Scientist: The target is single-stranded DNA-binding protein: MARGVNKVILIGNLGADPEVRYMSNGGAVCNVTLATSESWKDKNTGEQQERTEWHRVVFYRRLAEIVGEYLKKGSKIYVEGKLQTRKWQDKNGQDRYTTEIIANEMQMLDSRGGGGNFDSAPASRPEPVAEPAAMGAGAGEFDDDIPF

The starting design is a 93-residue minibinder: SAERRHLQRKIRELQRIVKKAEKKLKEGNRKKLNKHVFDLGVLLLQVQMMHPDKGITDEDLQELFDYHNAGNYKAALKKAKEMLKKVEEADAQ

Modelled complex:
């Protein structure tokens, strides 16, 4: 039987602060929303267009703990994972299907990460603390251009 | 329960953002309205993921996302408010 490929690669920003939960066996789980955007100019109107996709990303165990400790709304990350569809029933007994991305790897792109980073140079693009408010963590009334 | 307290925190956060979005809609501030509607979509998706029995369907979210991607932030806000009402009613039970 031919083997398929189930691989997802994303670069995007967290839509909200991560929230870590623990399974009964003690393992951590973190569900996040990762947003990816693309933009282009409409050929007919000349107007700038933007499309955003919201992805359901799930981190387990060590990755979940790292995500919960170091990331916040607006954090920019690189993710590798796979698609997984789970079946559940709603309150009316109807079958529902939700497709999630199960993360295998995560790399912080706007702050220094601790491990697994192939780029060992210190981030000379500093101030991730100052930049997340500009990058999409700006929930307030700021006039910033937020990438989301 | 801890689950219900989490849901109630999300409801309060959604309510606050709806008020901000309504203000920006009245002001005609499309950029800020876009931002607030985006935040509503994220939180409603989180509610569905963590509280799947509270009435938010994938179809609800798809409609919201479609409005937002079409730049129809007024319709997106209206849809988000309908979804929030469903969650509030489910929490009241």
């Amino acid at each position: 039987m031919a083997r398929g490929v189930n691989k997802v690669i994303l670069i995007g920003n967290l839509g909200a602060d991560p929230e870590v939960r623990y399974m009964s066996n003690g393992g951590a789980v973190c569900n996040v929303t990762l947003a990816t955007s693309e933009s282009w100019k409409d050929k007919n109107t000349g107007e700038q267009q933007e499309r955003t996709e919201w992805h359901r990303v799930v981190f387990y165990r060590r990755l979940a703990e790292i995500v919960g400790e170091y990331l916040k709304k607006g954090s920019k990350i690189y993710v590798e994972g796979k698609l997984q569809t789970r079946k559940w029933q709603d309150k009316n007994g109807q079958d529902r299907y939700t497709t999630e991305i199960i993360a295998n790897e995560m790399q912080m792109l706007d702050s220094r990460g601790g491990g697994g980073n192939f780029d060992s140079a210190p981030a000379s693009r500093p101030e991730p603390v100052a930049e997340p408010a500009a990058m999409g963590a700006g929930a307030g009334e700021f006039d910033d251009d937020i990438p989301f | 329960s801890a689950e219900r307290r989490h849901l109630q925190r999300k409801i309060r956060e959604l309510q606050r953002i709806v008020k901000k979005a309504e203000k920006k809609l009245k002001e005609g501030n499309r950029k800020k309205l876009n931002k607030h509607v985006f935040d509503l979509g994220v939180l409603l998706l989180q509610v569905q993921m963590m509280h799947p029995d509270k009435g938010i369907t994938d179809e609800d979210l798809q409609e919201l996302f479609d409005y937002h991607n079409a730049g129809n932030y007024k319709a997106a806000l209206k849809k988000a408010k309908e979804m929030l009402k469903k969650v509030e009613e489910a929490d009241a039970q």

What is the site like?

Colleague: It spans target strands carrying T33, E50, W54, R56 and W88, and loops carrying A16, E19 and K73. None of these binders has been made or tested, so structures and outcomes alike are computed.

Scientist: Binder N69, in helix 3, has no assignable contacts because the starting design lacks a reliable placement. Comment on whether N69I favours or disfavours binding.

Colleague: It is predicted to disfavour binding. Placement remains uncertain, so contacts cannot say why. The start remains the working design.

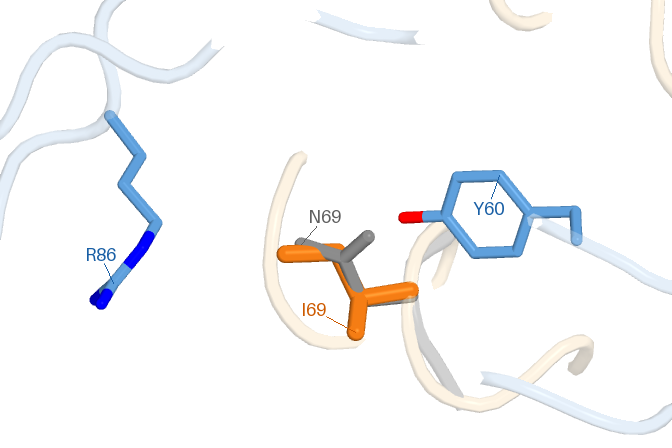
N69I, with the old binder laid onto the new pose, shows the old side chain in gray, the new in orange, and target Y60 and R86 in blue. The close-ups each come from a single predicted structure, whose polar contacts are dashed; the description keeps to bonds found in a majority of the models.

Scientist: Binder N34 and Q46, in helix 2, likewise have no clear partners. Does N34R+Q46L improve recognition of the target?

Colleague: Yes, predicted recognition improves, and this becomes the working design. R34 forms a salt bridge with target E50, and L46 rests against target V32. Charge pairing and hydrophobic contact may both help, but their shares cannot be separated.

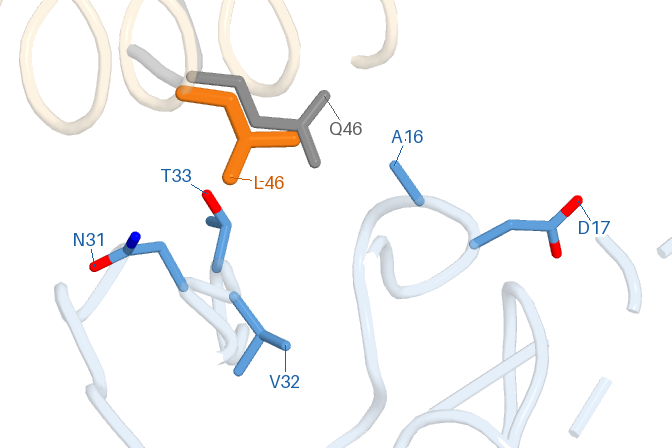
Q46L is shown with target A16, N31, V32 and T33.

Scientist: Binder N69 now lies against target R51 and hydrogen-bonds to the target's T52 backbone. Would N69E compromise the hold?

Colleague: Yes, severely, in the prediction, and the binder loses its defined placement. Unlike asparagine, glutamate has no side-chain hydrogen bond donor, and target E50 may repel it.

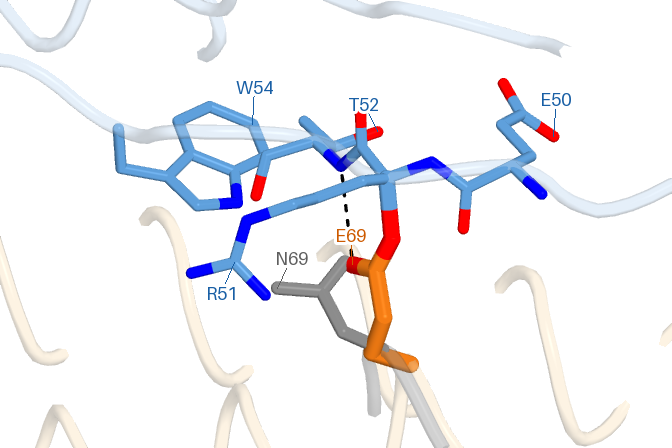
N69E is shown with target E50, R51, T52 and W54.

Scientist: Binder loop residue D53 grazes target W88, Q89 and K91. Would D53Y be a gain or a loss?

Colleague: Neither, as modelled. Tyrosine lies against target W88 and Q89, apparently adding little, so D53 stays.

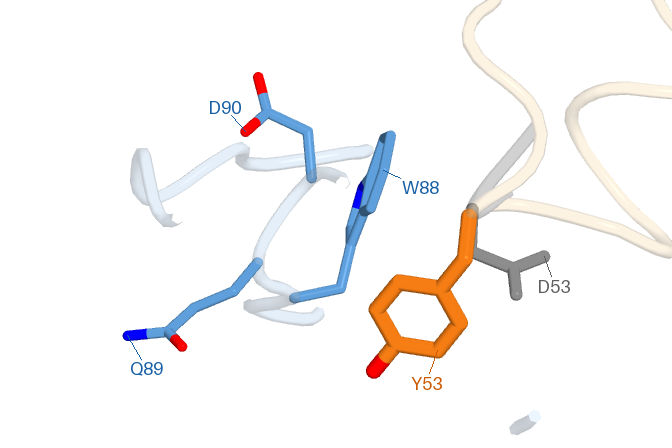
D53Y is shown with target W88, Q89 and D90.

Scientist: Does D53Q, at that same glancing contact, favour binding or disfavour it?

Colleague: Neither, the prediction suggests. Glutamine hydrogen-bonds to the backbone of target Q89, perhaps merely replacing a bond to water.

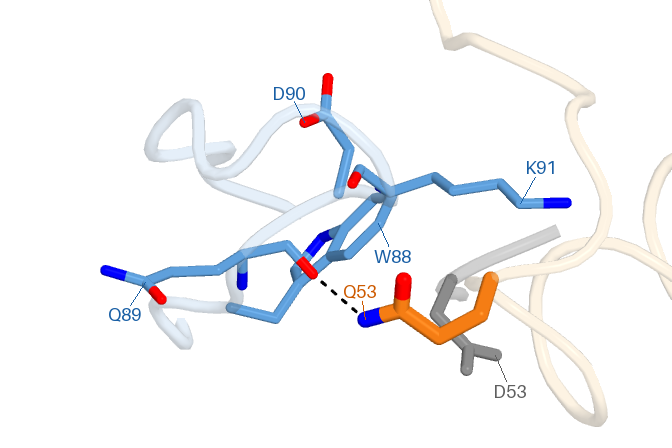
D53Q is shown with target W88, Q89, D90 and K91.

Scientist: Binder R34 pairs with target E50, and L46 meets target V32. Does the R34M+L46K variant retain less affinity than the working design?

Colleague: Yes, far less is predicted, with no dependable binding position. Methionine cannot form the salt bridge, and lysine brings charge to a hydrophobic contact. Either could be responsible.

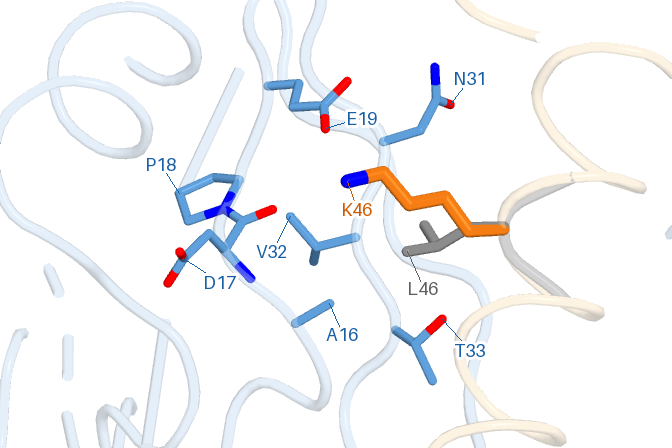
L46K, with the variant laid onto the earlier design's pose, is shown with target A16, N31, V32 and T33.

Scientist: Binder H68, in helix 3, leans on target W54. Does H68E favour or disfavour binding?

Colleague: It strongly disfavours predicted binding, and the docking becomes uncertain. A carboxylate is probably a poor neighbour for the tryptophan ring.

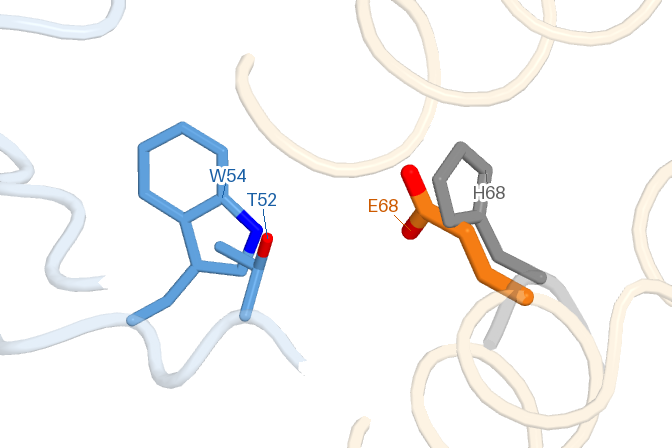
H68E is shown with target T52 and W54.

Scientist: Binder K10, in helix 1, pairs with target E19, while N69 meets target R51 and T52. Does K10H+N69T improve recognition?

Colleague: No, computed recognition worsens sharply, leaving no settled placement. Mostly neutral histidine may weaken the charge pair, and threonine may miss the backbone bond, but neither swap is isolated.

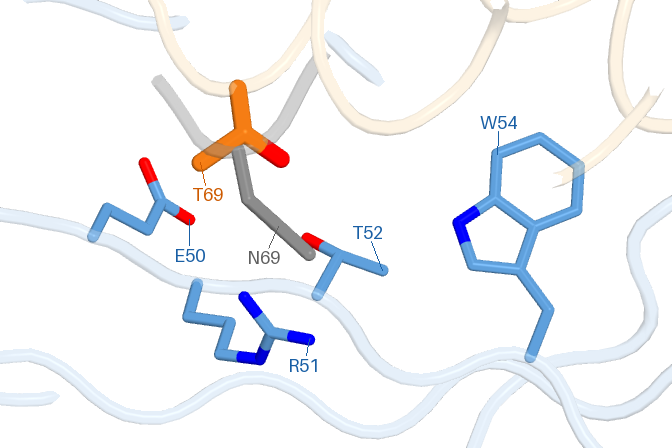
N69T is shown with target E50, R51, T52 and W54.

Scientist: Back at binder D53, which brushes target W88, Q89 and K91, would D53V compromise the hold?

Colleague: Yes, a large loss is predicted, with no reliable docking. Since tyrosine and glutamine are tolerated, lost charge is an unlikely cause. Valine branches close to the backbone and may distort the loop.

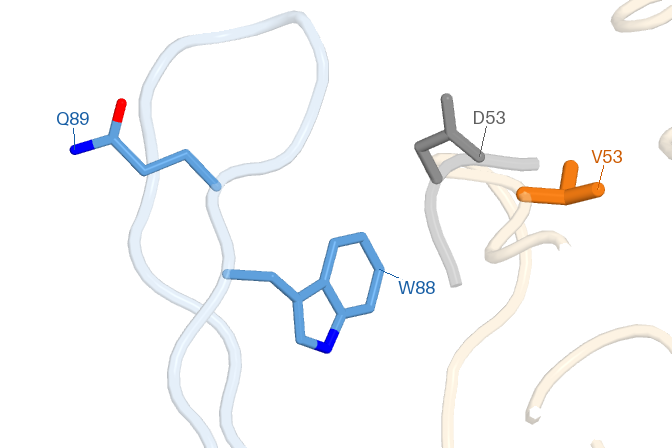
D53V is shown with target W88 and Q89.

Scientist: In binder helix 2, F38 sits against target A35 and W54, and Q48 hydrogen-bonds to target R56. Is F38W+Q48E a gain or a loss?

Colleague: A predicted loss, with the placement unresolved. Tryptophan may crowd its neighbours, or glutamate may suit this spot poorly despite the nearby arginine.

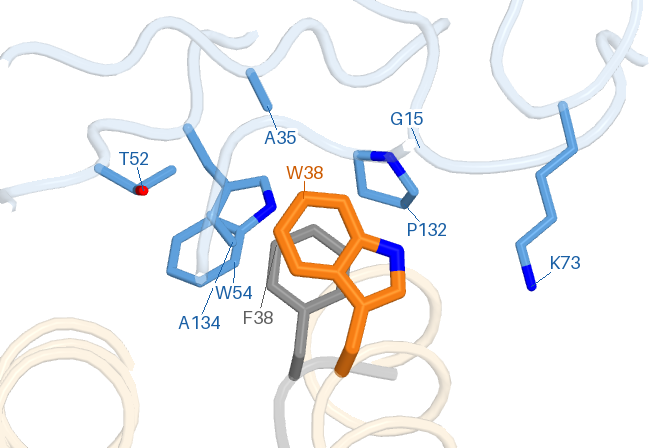
F38W is shown with target A35, T52, W54 and K73.

Scientist: Binder V42, in helix 2, contacts target G15, A16 and T33. Does V42G favour binding or disfavour it?

Colleague: It greatly favours predicted binding and joins the working design. The G42 backbone hydrogen-bonds to target T33, binder D39 reaches target K73, and L46 shifts from target V32 to A16. Glycine usually destabilizes helices, but here removing the side chain probably allows a closer fit. That seems to outweigh binder E59 losing its salt bridge to target R96, and binder E13 approaching the like-charged target D17.

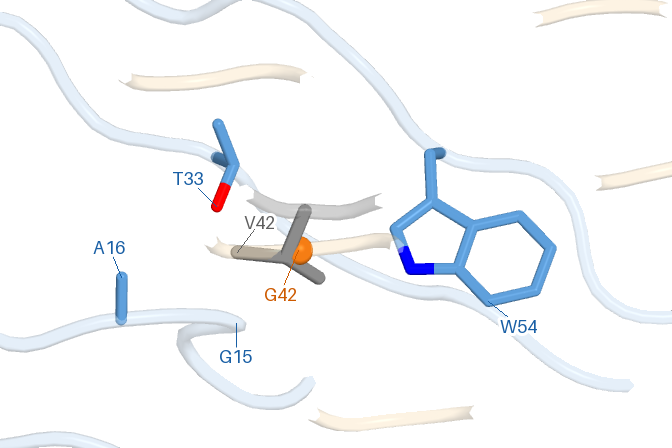
V42G is shown with target G15, A16, T33 and W54.

Scientist: Binder R9, in helix 1, forms a salt bridge with target E19. Does the R9L variant retain less affinity?

Colleague: No, predicted affinity is about the same, and R9 stays. Leucine finds no lasting contact, but binder K10 may suffice to pair with target E19.

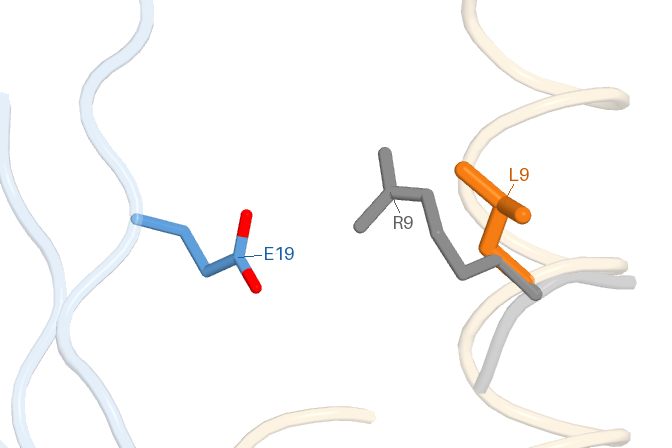
R9L is shown with target E19.

Scientist: Binder F38 still touches target A35 and W54. Comment on whether F38H favours or disfavours binding.

Colleague: It does neither in the prediction, so F38 remains. Histidine rests against target T52 and W54, suggesting that a smaller ring can serve.

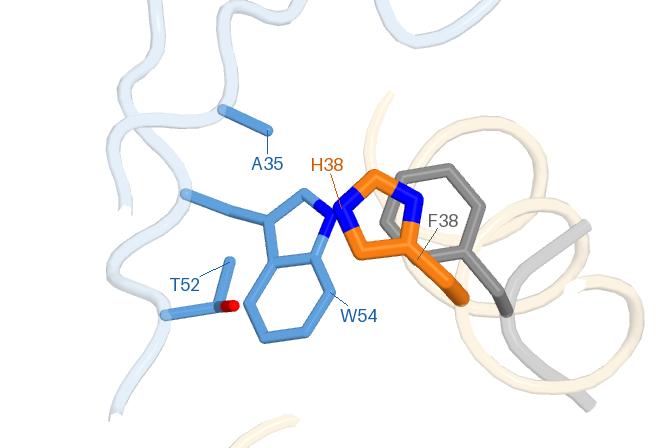
F38H is shown with target A35, T52 and W54.

Scientist: Binder G41, in helix 2, only skims target W54. Does G41Q improve recognition?

Colleague: Yes, modelled recognition improves, and the swap is carried forward. Glutamine lies along target W54 and hydrogen-bonds to it, probably filling unused space. Binder K32 gains a salt bridge with target D144, and binder E13 no longer sits near target D17. Meanwhile binder L46 leaves target A16 and binder H68 leaves W54, so that histidine contact appears dispensable here.

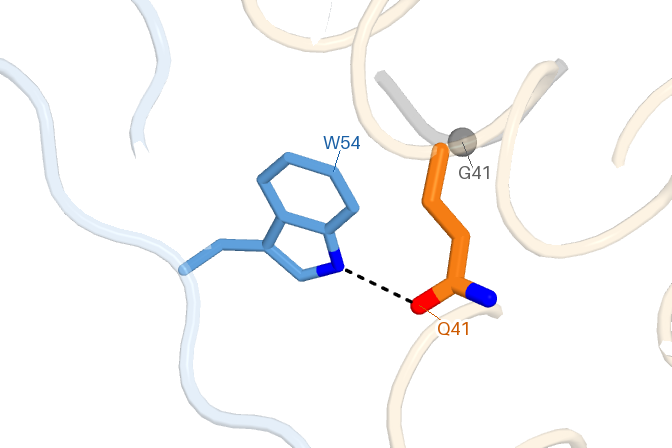
G41Q is shown with target W54.

Scientist: Binder K10 pairs with target E19, and F65, in helix 3, touches target W54. Would K10Q+F65Y compromise the hold?

Colleague: Unlikely; the predicted hold stays about the same, and neither swap is kept. Y65 preserves the ring contact, while Q10 hardly reaches E19. Binder H6 and L43 gain contacts with target E19 and A16 respectively, but binder R16 nears the like-charged target K73 and the K32 bridge disappears. These changes may cancel.

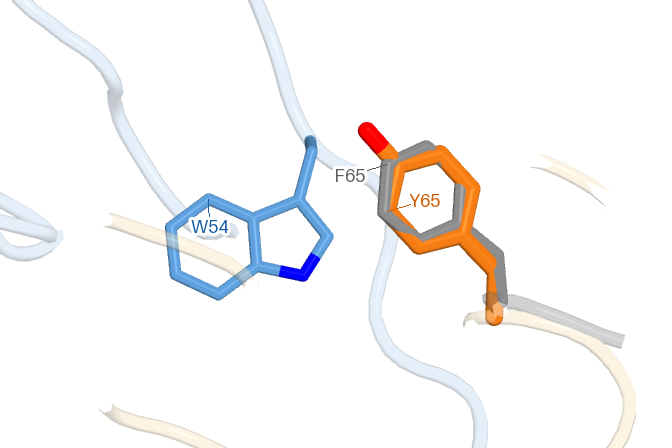
F65Y is shown with target W54.

Scientist: Binder loop residue P52 rests on target W88. Would P52T be a gain or a loss?

Colleague: Neither, as computed, so P52 stays. Threonine keeps the W88 contact, which apparently does not require proline. Binder K32 again loses its bridge.

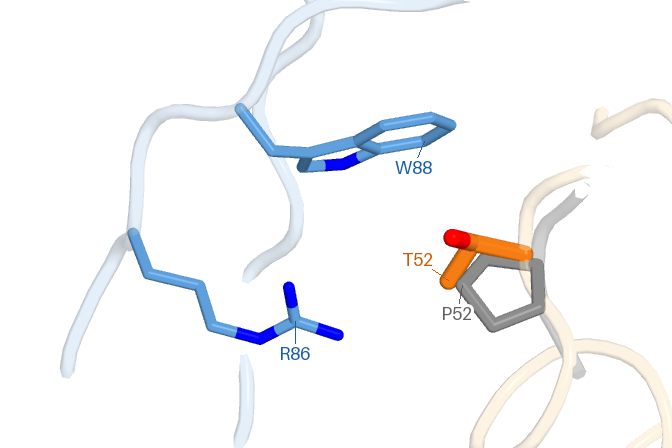
P52T is shown with target R86 and W88.

Scientist: Binder K20, in helix 1, has no consistent target partner. Does K20R favour binding or disfavour it?

Colleague: Neither, it seems from the prediction. Arginine keeps the charge and also finds no steady partner. The bridge from binder K32 to target D144 vanishes here too, suggesting it matters little.

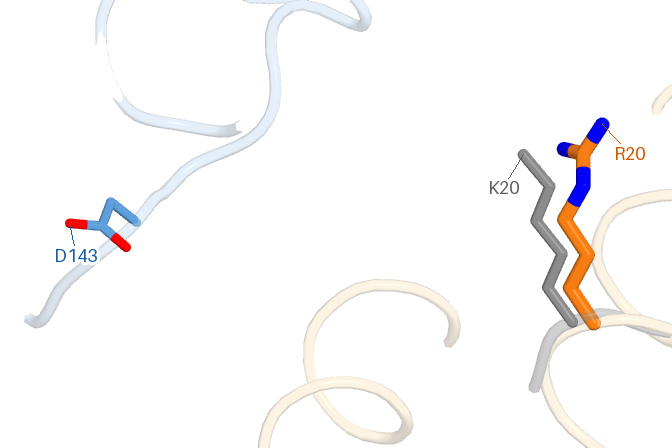
K20R is shown with target D143.

Scientist: Which design is best overall?

Colleague: N34R+G41Q+V42G+Q46L, which has a confidently modelled interface and is predicted to bind far better than the start: SAERRHLQRKIRELQRIVKKAEKKLKEGNRKKLRKHVFDLQGLLLLVQMMHPDKGITDEDLQELFDYHNAGNYKAALKKAKEMLKKVEEADAQ

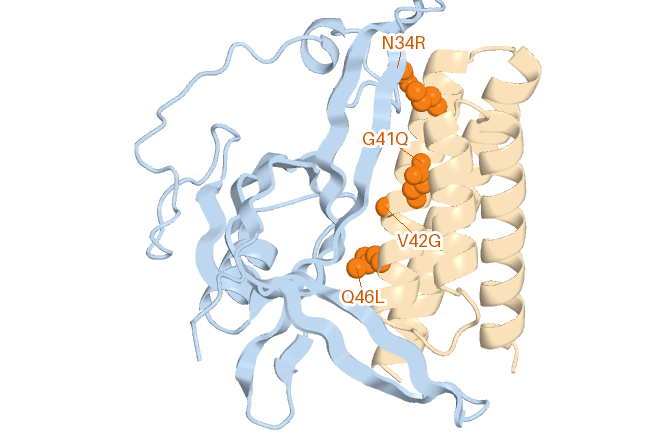
The final complex shows the target in pale blue and the binder in pale orange, with side chains that differ from the start as orange spheres.

Scientist: What does this target want from a binder?

Colleague: The predictions favour an interface carried by binder helix 2, with glycine at 42 against target T33 and glutamine at 41 against target W54. Modest rings at binder 38 and 65 also meet W54. Arginine at 34, facing target E50, and leucine at 46, now against target N31 and T33, are favoured as a pair.

Around that core, binder N69 bonds to the target's T52 backbone. Binder L45, Q48, M49 and D58 surround target R56, and helix 1 offers positive charge to target E19, though R9 and K10 each seem replaceable.

The predictions argue against valine at binder 42 or 53, glutamate at 68 or 69, and isoleucine at 69. R34M+L46K, K10H+N69T and F38W+Q48E are disfavoured as pairs, and extra contacts from loop position 53 bring no expected gain.